# Designing a Minibinder for an Hpt Domain, One Replacement at a Time

The target is an Hpt domain-containing protein from Micrococcaceae.

Target sequence: MPEWGPARLEPAKIRRLAEDIENPTAALNFLGDFLSMLPGRITRILDTLAERDAKRAMDATLSLKITSAMTGAVEAESYCRRIESLIRCGAFEEATETAQVLHGIVTTLMVAGPSLLLDARSDLQGFEAQPSRQEPAV

Starting binder sequence: DDEDEDESEDLADLEKQVRRLLDALRAKNAAAGRSGSKGKVSKSIVELLLAYYAWENGGSFDDYEAARAALEKDEDSDDEKRAEFARLVLELLD

Backbone model:
């Protein structure tokens, strides 16, 4: 079984993001934003699928897919790929059913969110020379 | 009537995440002092930036070449934010 069960993130993804932008604080902020935006994103996917608006449903699904890939939410990313394929085929009922499963996966991530953030912060402390300047952290 | 509030919320959420990445990349580029080796960015960051751009302009999220062409046009945009975004992303695509 992969280590990326519904309540987990692949830690290499956030580490890679922090390395790519040379800023672990910004990577953690991105992850925090991802987790806080999950309810709105899954609701948008479900709503646009119910409207059978293929273009808007695809855009909403893409937003979740790509940010899931960046944060290591690999199961959520996988379900988004399935939803994309179903939208392209016009299979909106099946896409909605798939999005309902995705909703459960996303809910698990939301519930574990504080834990996931703490784990990511601990993992990134290998960047002990943080680029934090004297900027207030308010 | 603003009946597009749901679209505005998704756009605002994505823009917030994109802006944080752009601020970090801008700081990295300033430290490098050149437009050349801006540092490699992951494919996922590039995909996010292109998806955001395509979505904002009503384009296809999977059409990389169309998104690139639209970015090239935006380099000359009267909107300084759009022009700056386009220049940064095109430099990262090298």

Every structure and every effect described here was computed from a structural model, not measured, so each is likely but unverified.

## 1. Isoleucine in place of Lys28

The first candidate put isoleucine in place of Lys28, near the end of the binder's first helix. The predicted affinity conferred by this replacement equaled that of the starting design, which stayed the current lead.

Lys28 had hydrogen-bonded to the backbone of the target's Asp20 while resting against Ile21 and Glu22. Isoleucine kept both of those neighbors but lost the hydrogen bond, as a side chain with no polar group must. Elsewhere, the binder's Leu21 gained contact with the target's Met70. Gains in greasy contact may have offset the lost polar one.

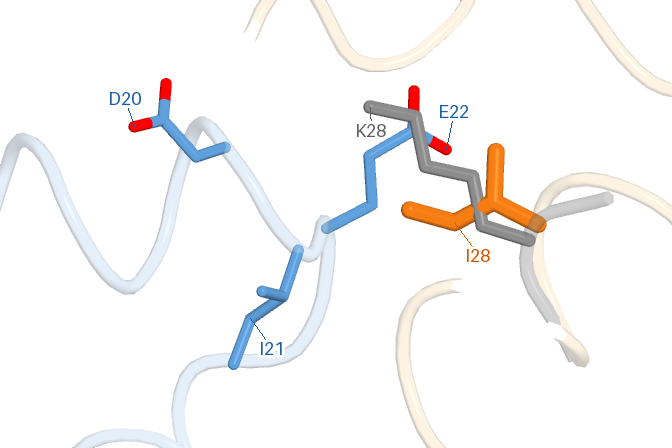
Isoleucine (orange) in place of the binder's Lys28 (gray), with the target's Asp20, Ile21 and Glu22 in blue. Here and below, any dashes link polar atoms that lie close in one sampled model; some don't hold up in repeat predictions, and the text doesn't count them.

## 2. Glutamate in place of Asp62

This candidate carried glutamate in place of Asp62, in the loop after the binder's second helix. With it, the binder was predicted to form a stronger interaction with the target than the current lead did, and it became the new lead.

Asp62 had paired with the target's Arg88. Glutamate kept that salt bridge and also lay against Met58. In helix 1, the binder's Glu9 came to rest on the target's Arg44, and Asp13 formed a salt bridge with the same arginine. A likely reason is reach: glutamate has the same charge as aspartate on a longer side chain.

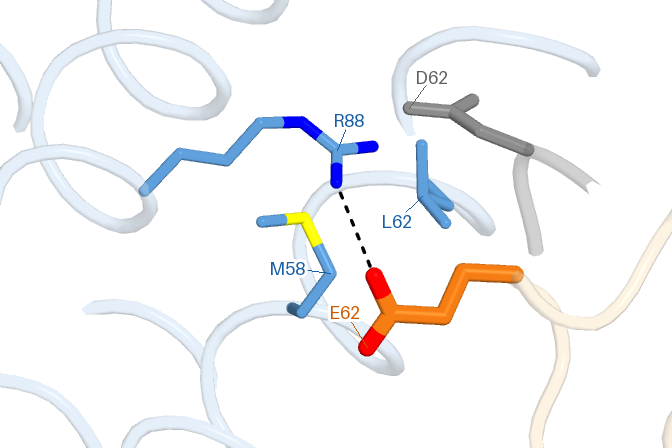
Glutamate in place of the binder's Asp62, shown with the target's Met58, Leu62 and Arg88.

## 3. Asparagine in place of Asp13

Here asparagine took the place of Asp13, in the middle of helix 1. Computationally, the binder carrying it bound unfavorably compared with the current lead, and Asp13 was kept.

Asp13 had touched the target's Met37 and formed a salt bridge with Arg44. Asparagine still touched Met37, but the salt bridge was gone. The two side chains are nearly the same size, so the lost negative charge is the probable cause.

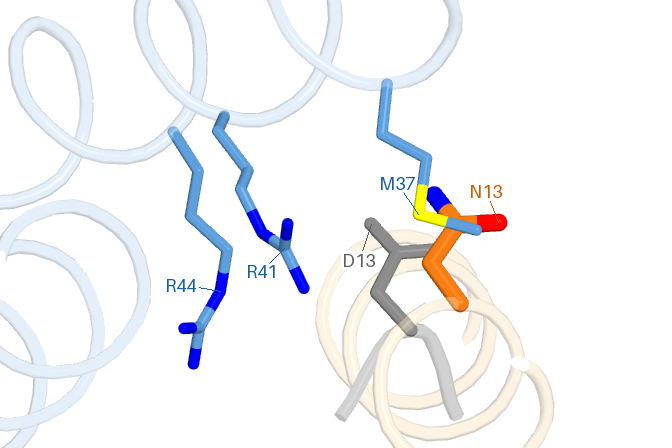
Asparagine in place of the binder's Asp13, shown with the target's Met37, Arg41 and Arg44.

## 4. Arginine in place of Lys28 and of Ala70

Two replacements came together: arginine in place of Lys28, and arginine in place of Ala70 in the third helix. Once both were introduced, the predicted interaction between binder and target strengthened, and the pair was carried into the new lead.

Arg28 kept the hydrogen bond to the backbone of the target's Asp20 and added a salt bridge with Glu22. Position 70 had no steady contact with the target before or after. The binder's Glu9 lost its packing against Arg44. The new salt bridge is a plausible source of the gain, but the two replacements were not tested apart, so Arg70 may have contributed too.

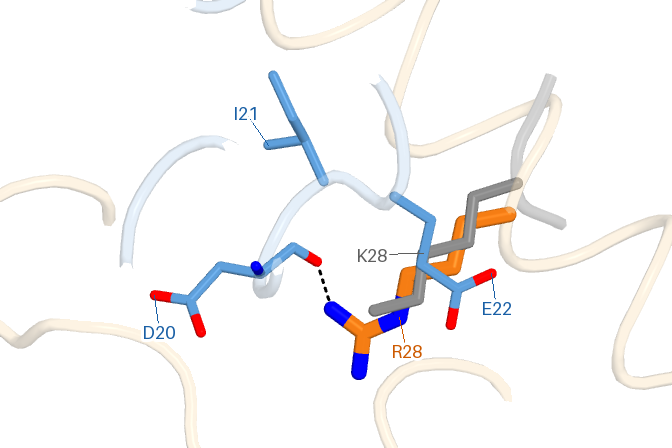
Arginine in place of the binder's Lys28, shown with the target's Asp20, Ile21 and Glu22.

## 5. Proline in place of Glu47

Proline replaced Glu47, in the second helix. With this change made, binding to the target was predicted to be far poorer, so the current lead kept Glu47.

Both side chains rested on the target's Ile66, so the direct contact survived. The changes were nearby: the binder's Val41 let go of Asp20, and Ile45 gave up Leu17 and Asp20 for Met70, while Ser42 settled on Asp20. Proline fits poorly inside a helix, and a disturbed helix 2 would explain why its neighbors moved.

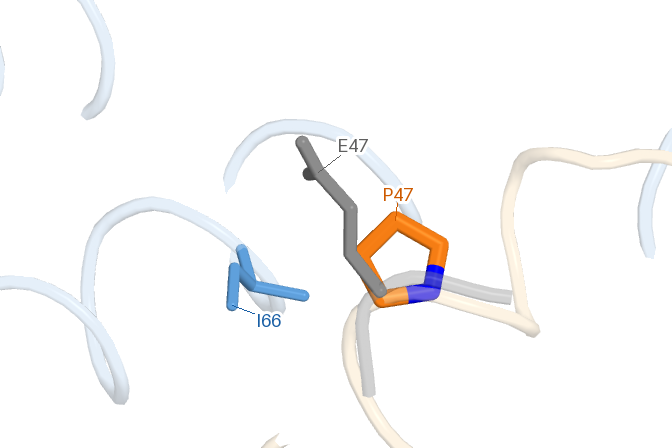
Proline in place of the binder's Glu47, shown with the target's Ile66.

## 6. Isoleucine in place of Ser60

Isoleucine replaced Ser60, in the loop after helix 2. For this variant, predicted affinity for the target fell relative to the current lead, which retained the serine.

Ser60 had sat only loosely near the target's Lys55 and Asp59. Isoleucine made firmer contact with Met58 and Asp59, yet the neighboring Phe61 lost its packing on Leu62. The larger side chain may have gained its own contacts at its neighbor's expense.

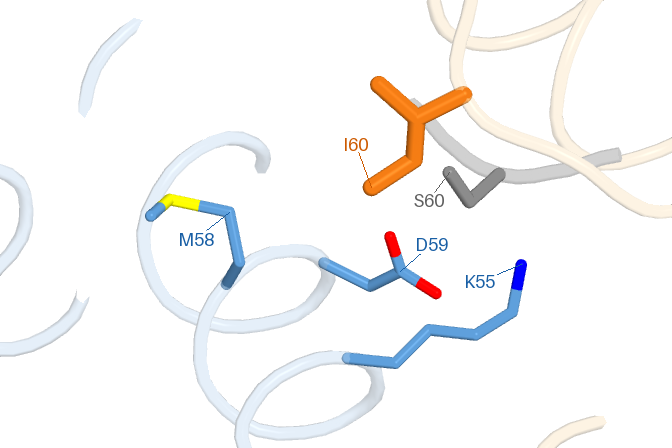
Isoleucine in place of the binder's Ser60, shown with the target's Lys55, Met58 and Asp59.

## 7. Threonine in place of Trp55

Threonine stood in for Trp55, toward the end of helix 2. The affinity conferred by this replacement was predicted to exceed that of the current lead by a wide margin, and the threonine was carried forward.

Trp55 had packed on the target's Asp59 and hydrogen-bonded to it. Threonine made no steady contact with the target at all, while the binder's Leu48 gained contact with Thr67. The contact changes alone do not account for so large a gain. One possibility is that a bulky aromatic side chain was a poor match for a charged aspartate.

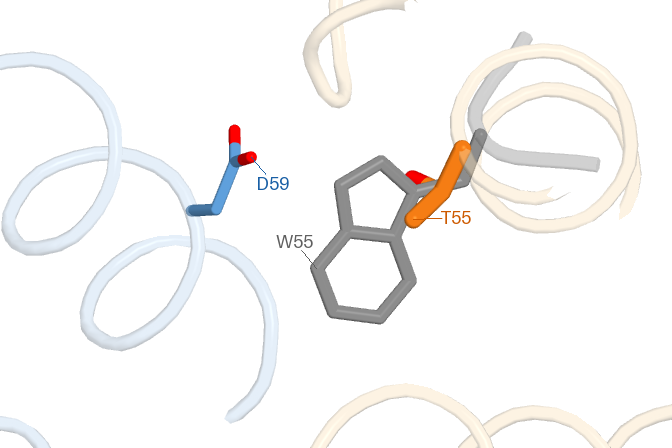
Threonine in place of the binder's Trp55, shown with the target's Asp59.

## 8. Methionine in place of Tyr52

This candidate had methionine in place of Tyr52, also in helix 2. Carrying it, the binder was predicted to form a much weaker interaction with the target than the current lead, and the tyrosine stayed.

Neither side chain had a steady contact with the target. Around them, the binder's Gln17 gained Asp33 and Leu21 exchanged Met70 for Leu17, while Val41 lost Asp20 and Leu48 lost Thr67. This mixed set of changes does not clearly explain the size of the drop.

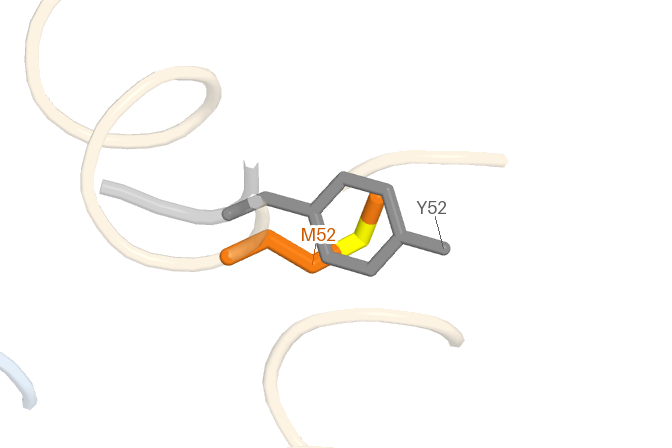
Methionine in place of the binder's Tyr52, with no target residue close enough to be drawn.

## 9. Aspartate in place of Glu9 and leucine in place of Ala24

Two helix 1 positions changed together: aspartate replaced Glu9, and leucine replaced Ala24. Computationally, the binder carrying both bound far less favorably than the current lead, so neither was kept.

Glu9 had formed a salt bridge with the target's Arg44; the shorter aspartate was left with only a marginal contact. Leu24 kept Ala24's contact with Ile21 and added Ala26. Elsewhere, the binder's Lys16 lost its packing on Asp33, Arg20 its packing on Asn29, and Glu62 its packing on Leu62. The shorter acid, the bulkier leucine or both could be responsible, and this candidate cannot separate them.

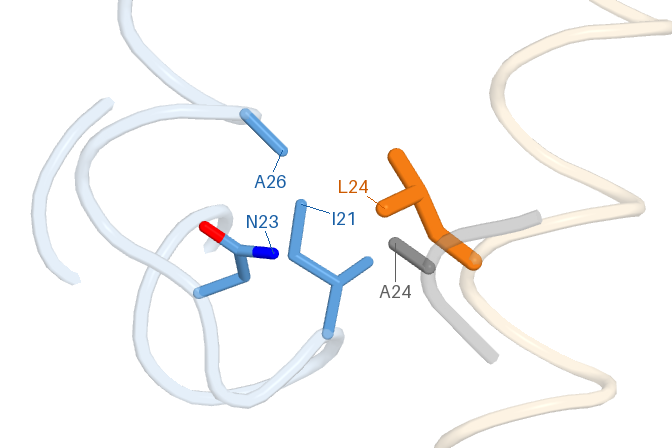
Leucine in place of the binder's Ala24, shown with the target's Ile21, Asn23 and Ala26.

## 10. Glutamate in place of Ser60

Position 60 changed again, this time to glutamate in place of Ser60. Once it was introduced, the predicted interaction between binder and target weakened greatly, and the current lead kept its serine.

Ser60 had rested on the target's Lys55. Glu60 instead formed a salt bridge with Arg88, and the binder's Asp10 came to touch the target's Ala60. Against that, Phe61 lost its backbone hydrogen bond to Asp59 and its packing there, and Leu21 lost Met70. The new salt bridge apparently did not make up for these losses.

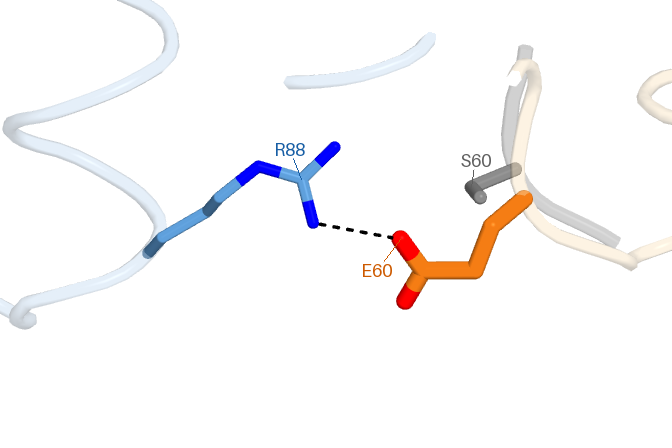
Glutamate in place of the binder's Ser60, with the old binder laid onto the new pose and the target's Arg88 drawn.

## 11. Arginine in place of Ala31 and of Ile45

This candidate combined arginine in place of Ala31, in helix 1, with arginine in place of Ile45, in helix 2. With both made, binding to the target was predicted to be far poorer, and the current lead was unchanged.

Ala31 had no steady contact, whereas Arg31 formed a salt bridge with the target's Glu22, as did the binder's Arg28. Ile45 had packed on Leu17 and Asp20; Arg45 held neither. The whole binder shifted, and Lys16 lost its salt bridge with Asp33 and its packing on Asp33 and Met37. Trading a greasy side chain for a charged one at position 45 is a plausible cause, though the pair leaves it unproven.

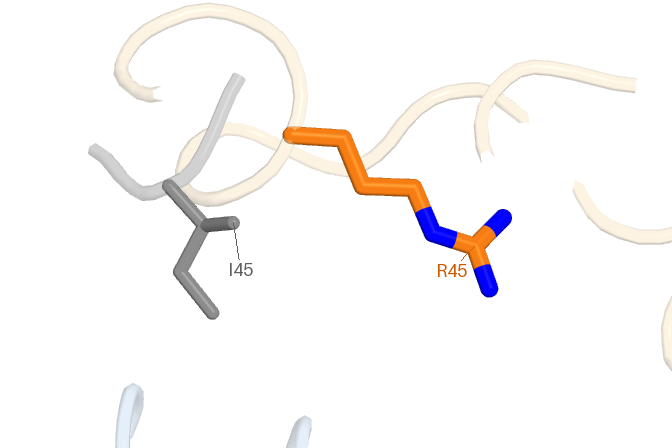
Arginine in place of the binder's Ile45, with the old binder laid onto the new pose and no target residue close enough to be drawn.

## 12. Arginine in place of Ile45

Here arginine in place of Ile45 was tried alone. For this variant, predicted affinity for the target fell far below that of the current lead, which kept the isoleucine.

The model did not settle on a reliable placement for the binder, so there are no new contacts to interpret. What was given up is clear: Ile45's packing on the target's Leu17 and Asp20. This single change was enough for a large predicted loss, probably because a charged side chain suits a greasy contact badly.

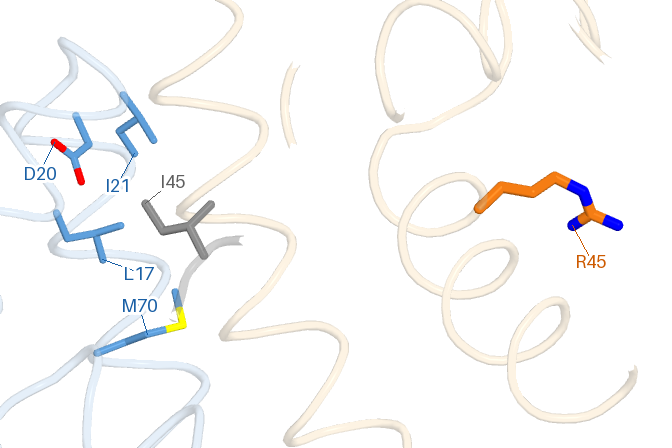
Arginine in place of the binder's Ile45, laid onto the earlier design's pose, with the target's Leu17, Asp20, Ile21 and Met70.

## 13. Histidine in place of Phe61

Histidine replaced Phe61, in the loop after helix 2. The affinity conferred by this replacement was predicted to equal that of the current lead, which kept the phenylalanine.

Phe61 had packed on the target's Asp59, Leu62 and Ser63, with its backbone hydrogen-bonded to Asp59. Histidine preserved all of this, and its side chain added hydrogen bonds to Ser63 and to the backbone of Asp59. The binder's Asp10 also hydrogen-bonded to Ser63, while Glu62 lost its packing on Leu62 and moved away from the like-charged Glu84. Both side chains are flat and aromatic, which may be why the swap was tolerated.

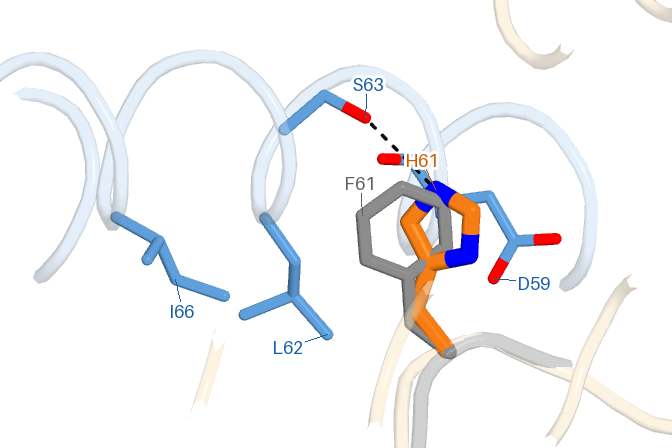
Histidine in place of the binder's Phe61, shown with the target's Asp59, Leu62, Ser63 and Ile66.

## 14. Phenylalanine in place of Lys16 and glutamate in place of Ser60

Phenylalanine in place of Lys16, in helix 1, was paired with glutamate in place of Ser60. Carrying both, the binder was predicted to form a much weaker interaction with the target than the current lead, and neither was adopted.

Lys16 had paired with the target's Asp33 and packed on Met37; Phe16 kept only Met37, since it has no charge to offer. Glu60 gave up Lys55 for a marginal contact with Met58. The binder's Leu21, Glu47 and Leu48 lost contacts with Met70, Ile66 and Thr67 respectively. Glutamate at position 60 had already gone with a large predicted loss by itself, so the share due to Phe16 is unknown.

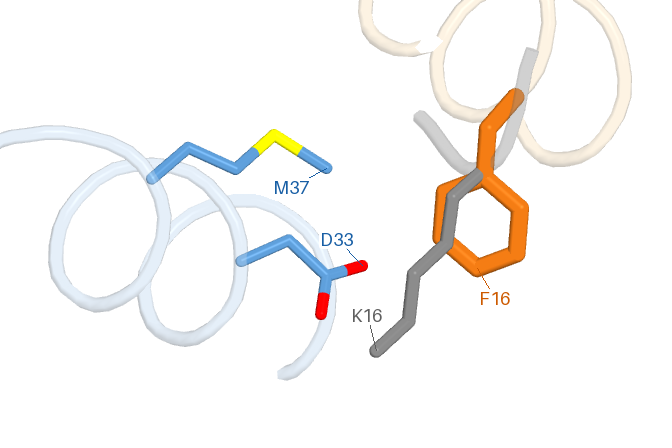
Phenylalanine in place of the binder's Lys16, shown with the target's Asp33 and Met37.

## 15. Arginine in place of Asp10

Arginine replaced Asp10, near the start of helix 1. Computationally, the binder carrying it bound comparably to the current lead, which kept Asp10.

Asp10 had packed on and paired with the target's Arg44. The reversed charge found an opposite partner in Asp59. The binder's Asp6 gained a salt bridge with Arg56 and Asp13 gained one with Arg41, while Asp13 and Lys16 lost their packing on Met37. One salt bridge replacing another is a reasonable explanation for the even result.

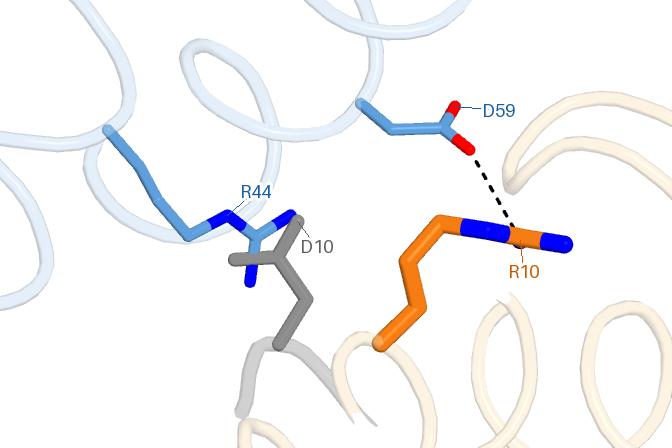
Arginine in place of the binder's Asp10, shown with the target's Arg44 and Asp59.

## 16. Serine in place of Asp1 and arginine in place of Ile45

This candidate joined serine in place of Asp1, at the binder's flexible start, with arginine in place of Ile45. Once both were introduced, the predicted interaction between binder and target weakened greatly, and the current lead stood.

Position 1 had no steady contact with the target in either form. Arg45 kept only a marginal contact with Asp20, and the binder shifted. Lys16 lost its packing and salt bridge with Asp33, and Leu21 lost Met70. The loss of Ile45 is the likelier cause, since that change alone had given a similarly large predicted drop.

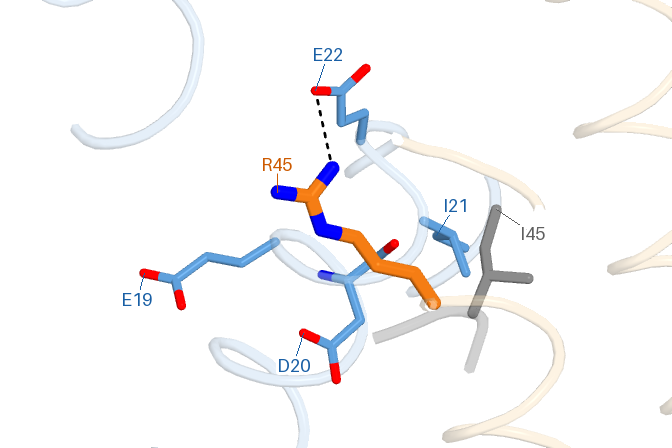
Arginine in place of the binder's Ile45, with the old binder laid onto the new pose and the target's Glu19, Asp20, Ile21 and Glu22.

## The best design

The overall best was the lead set by candidate 7. It differs from the starting design by Arg28, Thr55, Glu62 and Arg70, and its predicted binding is far better.

Final binder sequence: DDEDEDESEDLADLEKQVRRLLDALRARNAAAGRSGSKGKVSKSIVELLLAYYATENGGSFEDYEAARARLEKDEDSDDEKRAEFARLVLELLD

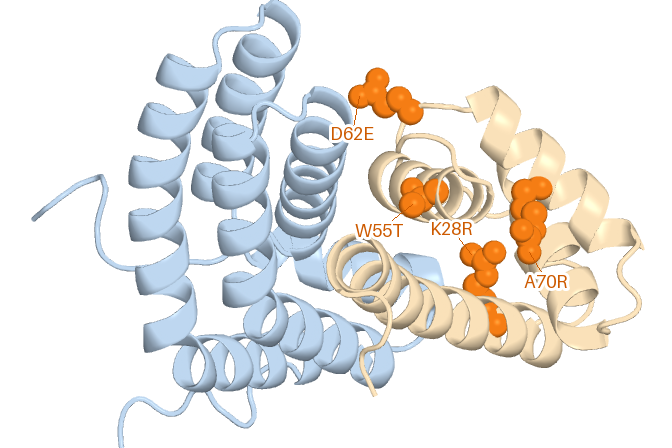
The whole final complex, with the target in pale blue, the binder in pale orange and the side chains that differ from the start as orange spheres.

## What this target wants from a binder

The predictions favor a greasy core edged with matched charges. Ile45 is the clearest anchor: it packs on the target's Leu17 and Asp20, and every candidate with arginine there fared far worse. Leu48, Leu21, Ala24 and Leu25 add further greasy contacts with target residues such as Phe30, Ile66, Met70 and Ile21, though of these only Ala24 was varied, and only alongside another change.

Around that core, charge matters. Position 13 favors a negative side chain facing Arg44, and position 62 favors glutamate over aspartate opposite Arg88. Position 10 accepted either charge, each with an opposite partner. At position 28, lysine and isoleucine came out level, while arginine did better in company with Arg70. Lys16 pairs with Asp33, but its importance was not isolated.

Position 61 favors a flat aromatic side chain, either phenylalanine or histidine. Position 60 favors small serine over isoleucine or glutamate, and position 55 favors threonine over tryptophan. Tyr52 is best left alone, even though it has no steady contact with the target. Above all, the predictions advise against a charge at position 45 and a proline at position 47 in helix 2, and against judging a replacement only by the contact it adds: several gained one and still lost predicted affinity.